Researcher: The target is a YlxR family protein from Eubacteriales. Its sequence, possibly a single domain, is: MIYLEMTKNKTFERKCVACRSFHNKYEMLRLAKTEEGVFIDKDQKIQGRGSYVCNNEECINHAIEKNLFKKSLKCNIDNETLEELRNVKKE

The starting binder is an antibody Fv: VH: QVQLQQSGPRLVRPSQTLSLTCAISGDSISSFANAWSWIRQSPSRGLEWLGRTYSVSSFYNDYAVSVKSRITVNPDTSRNQFTLQLNSVTPEDTALYYCARNDRDEEAFGIWGQGTLVTVSS VL: QSALTQPASVSGSPGQSITISCTGTSSDLEDSDDVSWYQQHPDKAPKVLLYEVSKRPSGVSSRFSGSKSGNTASLTISGLQAEDQADYHCSSVTRNNEYVFGGGTKLTVL

The predicted pose of the binder on its target:
């Protein structure tokens, strides 16, 4: 008999880097690490390592203030990208 | 300085609901920087995290899979406190119950209540 | 049935260094950046010693240090003192975003 330890599959959920809880990824913003740097992945289609934040001011501002994307992606994030993130429309 | 003060009954009969309260002083339950957890300790299973509540515009909860069907953690902003409800208890729920504050960035429990030993027995 | 495995007991003499191990699966430990250690004296709540594997909160002695390699995290206590006699618990944030703990290690200072 094969015992299976099932890891929860949260296909539509991702952990927010700021609030540290799982939320629906389509209600979140993704930053993706590429060879050319880190970009806001508006369509969530860029291949590679990414980091997610809830699309609200508290989580976004916390992530920027504490450099949480730098920690999560293990690379520097351009200030222009961080300011673009701060100004994303919350719809 | 931040303190957590626990209260609630210490004896609960099987099949009843265990209810405990954690009152917060020196910090706000609505603080974005922190989350508020219940953790229990027993000789047979050691420390077990049960769940937490936290605020991002509104309150959310995360619960351990092992108790998710029986647990509710309720924040109360007007009293600056949060409660644990654990339904349908059995003797295996006998434990020393703690509330604790975890810093959201550290993922560690830096402030603990005094503990409440709850016995589930007929 | 703790998610993380610790030795039940360790002992050391004053002035020595001791190490307590904490072992888990890839989901429970190896992939986690958020390993913590707690000291617990009798009849007291746990006190955090380390977070994020090796970071010390303000007020925690530098005699406490931490590391992780593969599926094992370690707490090292150098310059052992009588006051170090306590229970020690490791903790991790799993891939499923749960906090899990080791079974605890009783440290006896000889």
């Amino acid at each position: 008999m094969i015992y299976l330890e099932m890891t929860k599959n949260k296909t539509f959920e991702r952990k927010c880097v700021a609030c540290r809880s799982f939320h629906n990824k389509y209600e979140m913003l993704r930053l993706a690490k590429t060879e050319e740097g880190v970009f806001i992945d508006k369509d969530q289609k860029i291949q590679g390592r990414g980091s997610y934040v809830c699309n609200n001011e508290e989580c976004i501002n916390h992530a920027i203030e504490k450099n949480l994307f730098k920690k999560s992606l293990k690379c520097n994030i351009d200030n222009e990208t961080l300011e673009e993130l701060r100004n994303v429309k919350k719809e | 300085q931040v303190q957590l003060q626990q209260s609630g009954p210490r004896l609960v009969r099987p099949s009843q609901t265990l209810s405990l309260t954690c009152a917060i002083s020196g910090d706000s339950i609505s603080s974005f920087a922190n989350a508020w957890s219940w953790i229990r300790q027993s000789p047979s299973r050691g420390l077990e995290w049960l769940g937490r509540t936290y605020s991002v515009s509104s309150f959310y909860n995360d619960y351990a899979v092992s108790v998710k069907s029986r647990i509710t953690v309720n924040p109360d902003t007007s009293r600056n406190q949060f409660t644990l409800q654990l339904n349908s208890v059995t003797p295996e729920d006998t434990a020393l119950y703690y509330c604790a504050r975890n810093d959201r960035d550290e993922e560690a429990f830096g402030i603990w209540g005094q503990g409440t030993l709850v016995t589930v027995s007929s | 049935q703790s998610a993380l495995t610790q030795p039940a007991s360790v002992s050391g003499s004053p002035g020595q260094s001791i190490t307590i191990s904490c072992t888990g699966t890839s989901s429970d430990l190896e992939d986690s950046d958020d390993v913590s250690w707690y000291q617990q004296h009798p009849d007291k709540a746990p006190k955090v010693l380390l977070y994020e594997v090796s970071k010390r909160p303000s007020g925690v002695s530098s005699r406490f240090s931490g590391s992780k390699s593969g599926n094992t995290a370690s707490l090292t206590i150098s310059g052992l003192q009588a006051e170090d006699q306590a229970d020690y618990h490791c903790s991790s944030v799993t891939r499923n975003n749960e906090y899990v703990f080791g079974g605890g290690t009783k440290l006896t200072v000889l």

Where does it sit on the target?

Modeller: The site spans the target's strand residues Lys15 and Arg20 to His23, loop residues Ala18, Cys19 and Asn56, and helical residues including Glu58, Cys59, His62, Leu68 and Lys71. Numbering is sequential along each chain. Every structure and outcome here is a computed prediction, untested by experiment.

Researcher: I'll call the best design so far the reference. Is heavy-chain Y54S with light-chain S54D+N96S a tighter or a looser binder than the start?

Modeller: Looser, by prediction, so the start remains the reference. Heavy-chain Tyr54, in CDR-H2, lies against target Cys19 and Ser21 and hydrogen-bonds to Ser21 and His23. Serine only grazes Ser21, and backbone hydrogen bonds from elsewhere in the binder to target Glu58 and Arg20 disappear. Both light-chain positions make little or no contact, so the shortened heavy-chain side chain is the likeliest cause, though it is not isolated.

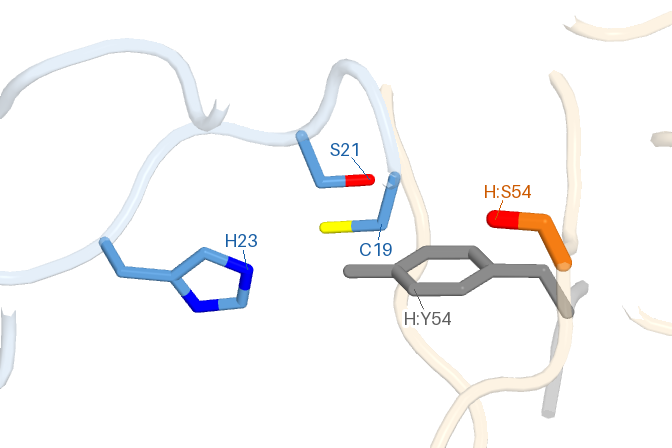
Heavy-chain Y54S, with the old side chain gray, the new one orange, and target Cys19, Ser21 and His23 blue. Only one of the repeated predictions is pictured each time, with dashes for its possible hydrogen bonds; some don't hold up in repeat predictions, and the text doesn't count them.

Researcher: I only want variants that improve binding. Does heavy-chain F59W+R104K+E106K qualify?

Modeller: It qualifies; predicted binding goes up, making this the reference. In CDR-H3, heavy-chain Lys104 keeps arginine's hydrogen bond to the target Cys19 backbone and its contact with target Arg20. Heavy-chain positions 59 and 106 have no lasting contact before or after. Other residues gain packing against target Cys19, Ser21 and Leu68, while heavy-chain Arg52 loses its hydrogen bonds and heavy-chain Tyr54 leaves Cys19. This mixed picture does not clearly explain the gain, and no single change can take credit.

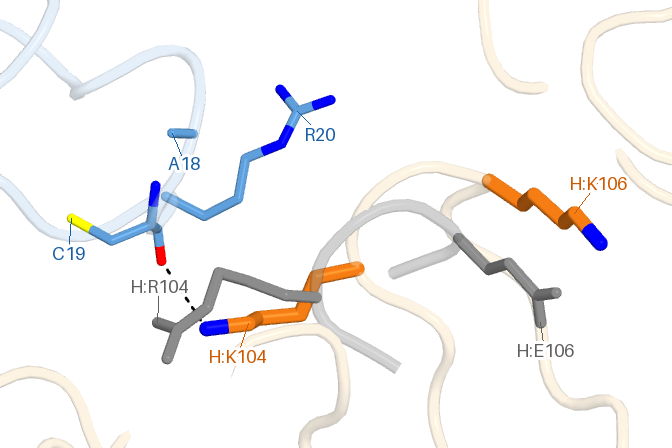
Heavy-chain R104K+E106K beside target Ala18, Cys19 and Arg20.

Researcher: How does heavy-chain Y54Q+Y60H fare compared with that reference?

Modeller: It is predicted to fare better, and both CDR-H2 changes carry forward. Heavy-chain Tyr54 rests against target Ser21, whereas glutamine hydrogen-bonds to both Ser21 and the target Cys19 backbone. Heavy-chain His60 keeps tyrosine's contact with target His23 but not Ser21. Heavy-chain Arg52 regains its bonds to target Ser21 and the Arg20 backbone, although heavy-chain Lys104 loses contacts. A flexible amide that both donates and accepts hydrogen bonds plausibly suits this stretch of accessible backbone and hydroxyl groups.

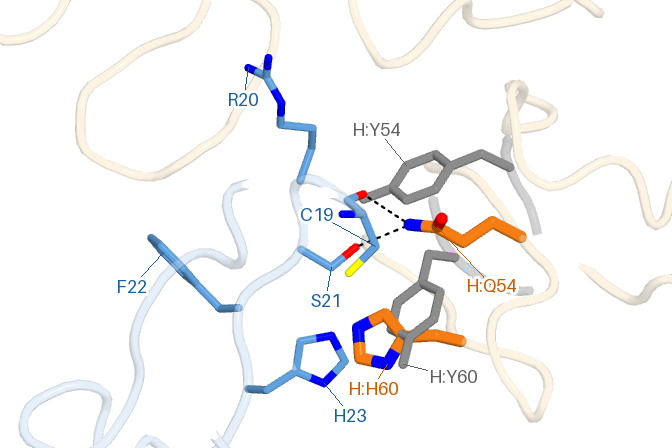
Heavy-chain Y54Q+Y60H along target Cys19 to His23.

Researcher: Is heavy-chain R52K+E107Y with light-chain N96L tighter or looser?

Modeller: Far looser in the prediction, so the reference stands. Lysine at heavy-chain 52, in CDR-H2, loses arginine's hydrogen bonds to target Arg20 and Ser21. In CDR-H3, heavy-chain Glu107 forms salt bridges with target Lys15 and Arg20; tyrosine still touches and hydrogen-bonds to Arg20 but offers no negative charge. Light-chain position 96 stays peripheral, while light-chain Asn97 lets go of Lys15. Either heavy-chain change could account for much of the drop.

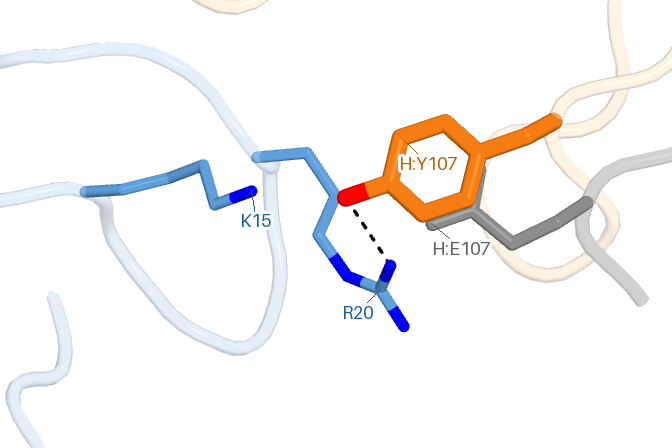
Heavy-chain E107Y beside target Lys15 and Arg20.

Researcher: Does heavy-chain Q54Y alone qualify as an improvement?

Modeller: It doesn't; modelled binding goes down, and glutamine stays. Tyrosine leans on target Ser21 without glutamine's hydrogen bonds. Some packing appears elsewhere, but heavy-chain Arg52 again loses its bonds, and the heavy-chain Ser57 backbone releases target Glu58. This isolates a benefit of glutamine when heavy-chain His60 is present, and suggests that it also supports its neighbours' hydrogen bonds.

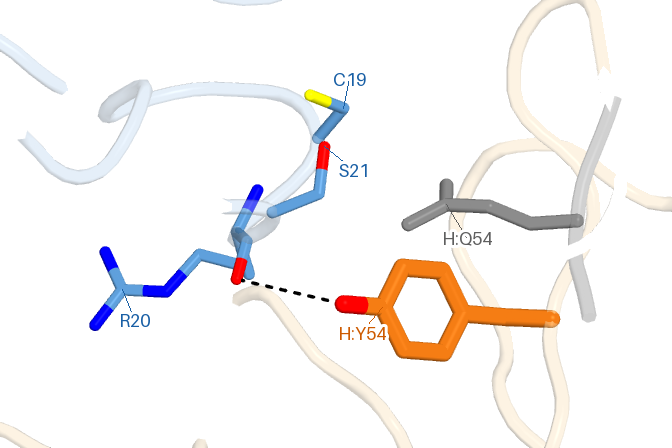
Heavy-chain Q54Y beside target Cys19, Arg20 and Ser21.

Researcher: How does heavy-chain S57R+D105L with light-chain N97L fare?

Modeller: Far worse, as computed, and it is dropped. In the reference, the heavy-chain Ser57 backbone hydrogen-bonds to target Glu58, heavy-chain Asp105 to target His62, and light-chain Asn97 to target Lys15 and the Arg20 backbone. Leucine side chains cannot make such bonds, which may matter. However, the variant cannot be placed reliably on the target, so its contacts are unknown.

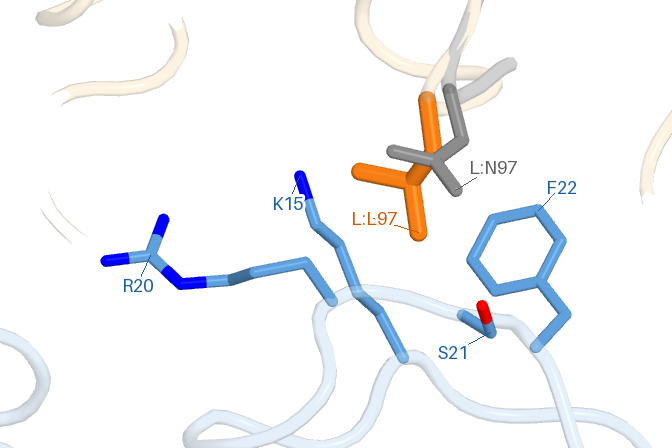
Light-chain N97L, overlaid on the earlier design's pose, with target Lys15, Arg20, Ser21 and Phe22.

Researcher: Relative to the reference, is heavy-chain E107G tighter or looser?

Modeller: Looser, the model predicts, so glutamate stays. Glycine removes the salt bridges to target Lys15 and Arg20, along with the packing against Arg20. Light-chain Asp34 picks up a salt bridge to Lys15, but several CDR-H2 contacts slip. The basic pair appears to favor an acid here, and glycine's flexibility may also unsettle the loop.

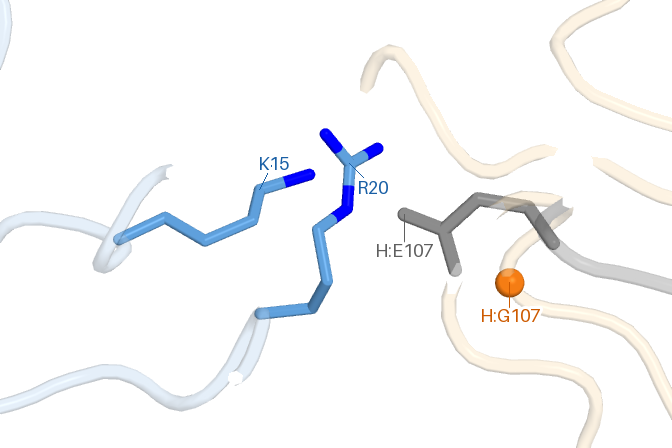
Heavy-chain E107G beside target Lys15 and Arg20.

Researcher: If better binding is the requirement, does light-chain D34S qualify?

Modeller: It does; predicted binding rises, and this becomes the reference. Light-chain Asp34, in CDR-L1, forms a salt bridge with target Arg20 in the starting design, but by now only brushes it. Serine has no persistent contact, so the contacts do not explain the gain. One possibility is that a poorly paired charge costs more to strip of water than it returns.

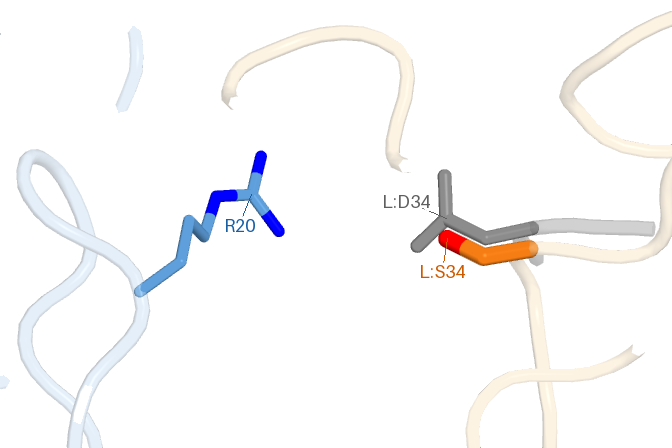
Light-chain D34S near target Arg20.

Researcher: How does heavy-chain F32H fare against the new reference?

Modeller: It is expected to fare far worse and is not kept. Heavy-chain Phe32, in CDR-H1, nestles against target Ala18, Glu58, Cys59 and His62, where a loop meets a helix. Histidine retains only the Glu58 contact. Its smaller, more polar ring probably covers this patch poorly, and a new contact between heavy-chain Ser57 and target Asn56 does not compensate.

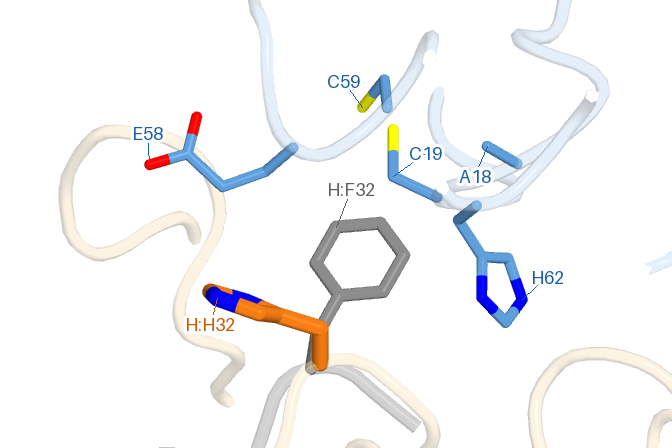
Heavy-chain F32H among target Ala18, Cys19, Glu58, Cys59 and His62.

Researcher: With light-chain Ser34 now in place, is heavy-chain E107G tighter or looser?

Modeller: Far looser by prediction, so glutamate again stays. Its salt bridges to target Lys15 and Arg20 vanish and the same CDR-H2 contacts slip. The larger penalty may arise because light-chain Asp34 is no longer available as a backup. That is uncertain, since light-chain Asp33 now pairs with Lys15 instead.

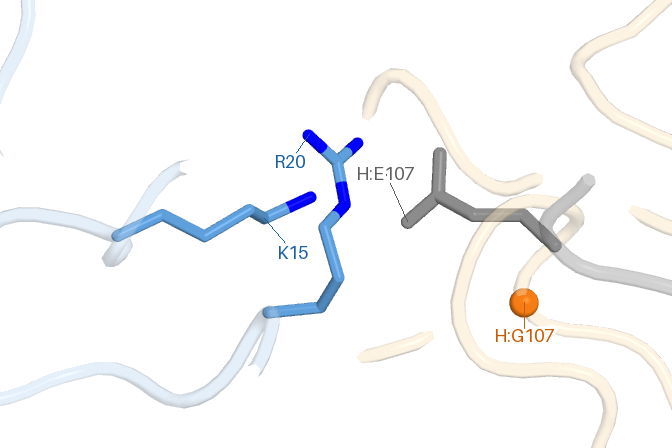
Heavy-chain E107G with target Lys15 and Arg20.

Researcher: Does heavy-chain R52K+D105E qualify as a gain?

Modeller: It doesn't; computed binding falls steeply, and the reference holds. Both changes preserve charge yet lose hydrogen bonds. Lysine, lacking arginine's broad, branched set of donors, only skims target Arg20 and Ser21. Heavy-chain Asp105, in CDR-H3, touches and bonds to target His62, whereas the longer glutamate makes just glancing contact with target Leu68 and Lys71. Shape and reach seem to matter, though the two effects cannot be separated.

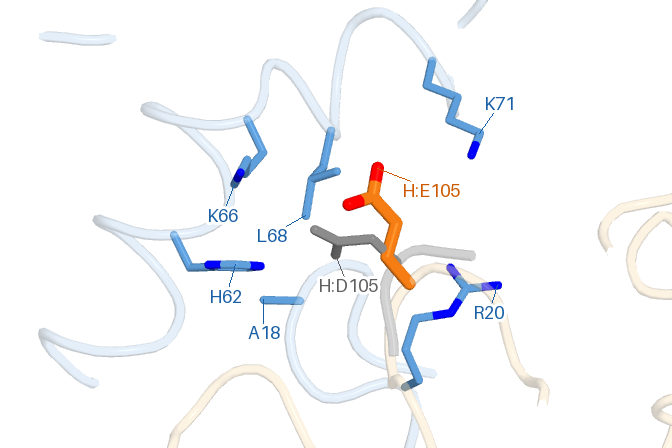
Heavy-chain D105E with target residues including His62, Lys66, Leu68 and Lys71.

Researcher: How does light-chain N97Q fare?

Modeller: Far worse in the model, so asparagine stays. Light-chain Asn97, in CDR-L3, hydrogen-bonds to target Lys15 and the Arg20 backbone and sits against Lys15 and Phe22. Glutamine keeps all of this and adds packing against Arg20, so the contacts leave the loss unexplained. Fitting a longer side chain into the same arrangement might introduce strain.

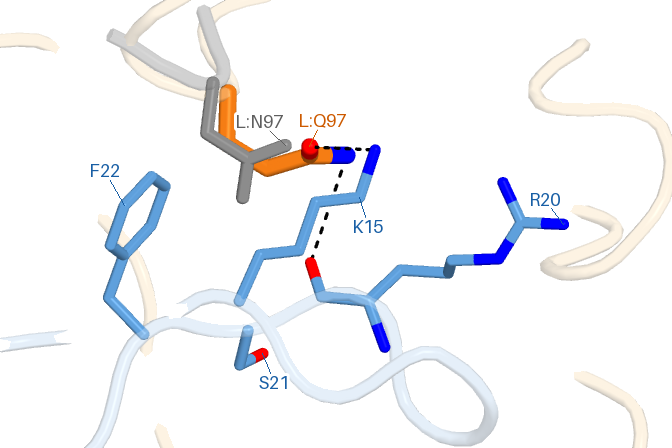
Light-chain N97Q beside target Lys15, Arg20, Ser21 and Phe22.

Researcher: Is heavy-chain A35Q+N102L a tighter or a looser binder?

Modeller: Looser, as modelled, and neither change is kept. Heavy-chain Ala35, in CDR-H1, has no stable contact, while glutamine reaches the target Cys19 backbone with a hydrogen bond. Heavy-chain position 102, in CDR-H3, stays off the target, but heavy-chain Asp105 loses its packing against target His62. Either change may disturb the loops enough to outweigh the added bond.

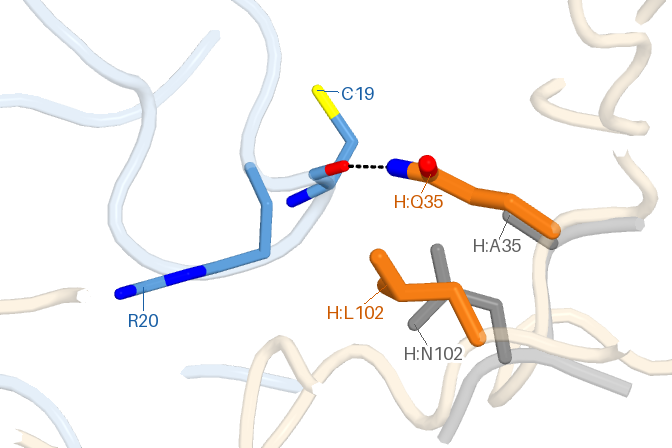
Heavy-chain A35Q+N102L with target Cys19 and Arg20.

Researcher: Does heavy-chain Q54Y+E107G qualify on binding?

Modeller: It doesn't; predicted binding drops sharply, leaving the reference unchanged. The variant removes both the amide that bonds to target Cys19 and Ser21 and the acid that pairs with target Lys15 and Arg20. No dependable bound arrangement emerges, so I cannot describe new contacts, but each change is also unfavorable alone.

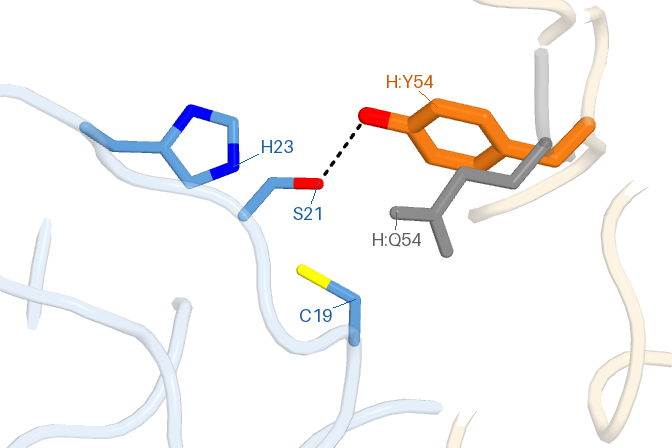
Heavy-chain Q54Y with target Cys19, Ser21 and His23.

Researcher: How does heavy-chain Q54I fare compared with the reference?

Modeller: Far worse, according to the prediction, so glutamine remains. Isoleucine's branched hydrocarbon cannot reproduce the hydrogen bonds to target Cys19 and Ser21, and it hardly reaches either. Heavy-chain Arg52 also loses its bond to Ser21, and heavy-chain His60 leaves target His23. New hydrogen bonds elsewhere, to target Arg20 and Lys10, do not make up for this. The position appears to need both reach and polarity.

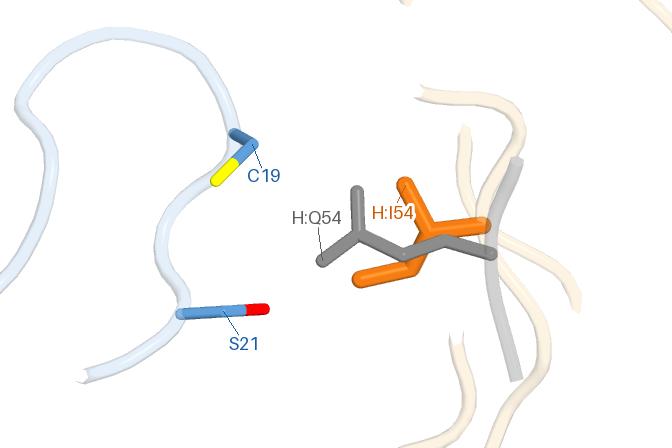
Heavy-chain Q54I beside target Cys19 and Ser21.

Researcher: Which design is best overall?

Modeller: The one carrying heavy-chain Y54Q+F59W+Y60H+R104K+E106K and light-chain D34S. It is predicted to bind far better than the start, with a confidently modelled interface. Its sequence is: VH: QVQLQQSGPRLVRPSQTLSLTCAISGDSISSFANAWSWIRQSPSRGLEWLGRTQSVSSWHNDYAVSVKSRITVNPDTSRNQFTLQLNSVTPEDTALYYCARNDKDKEAFGIWGQGTLVTVSS VL: QSALTQPASVSGSPGQSITISCTGTSSDLEDSDSVSWYQQHPDKAPKVLLYEVSKRPSGVSSRFSGSKSGNTASLTISGLQAEDQADYHCSSVTRNNEYVFGGGTKLTVL

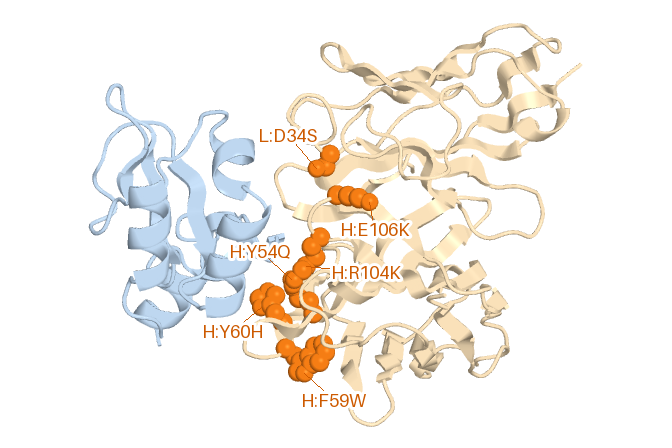
The final complex, with the target pale blue, the binder pale orange, and side chains that differ from the start as orange spheres.

Researcher: What does this target want from a binder?

Modeller: The predictions favor closely fitted hydrogen bonding along target Cys19 to Ser21, supplied by glutamine at heavy-chain 54, arginine at heavy-chain 52 and asparagine at light-chain 97. They favor glutamate at heavy-chain 107 for target Lys15 and Arg20, a nonpolar aromatic ring at heavy-chain 32 for the patch around target Ala18 and Cys59, and the short aspartate at heavy-chain 105 for target His62. Support for heavy-chain Arg52 and Asp105 is less direct, since neither is changed alone. At light-chain 34, neutral serine is preferred to aspartate while heavy-chain Glu107 is present.

The predictions argue against removing that glutamate, making the heavy-chain 32 ring smaller and more polar, or placing tyrosine, isoleucine or probably serine at heavy-chain 54. They also caution against assuming that a conservative change is safe: at light-chain 97, one extra methylene carries a large predicted cost.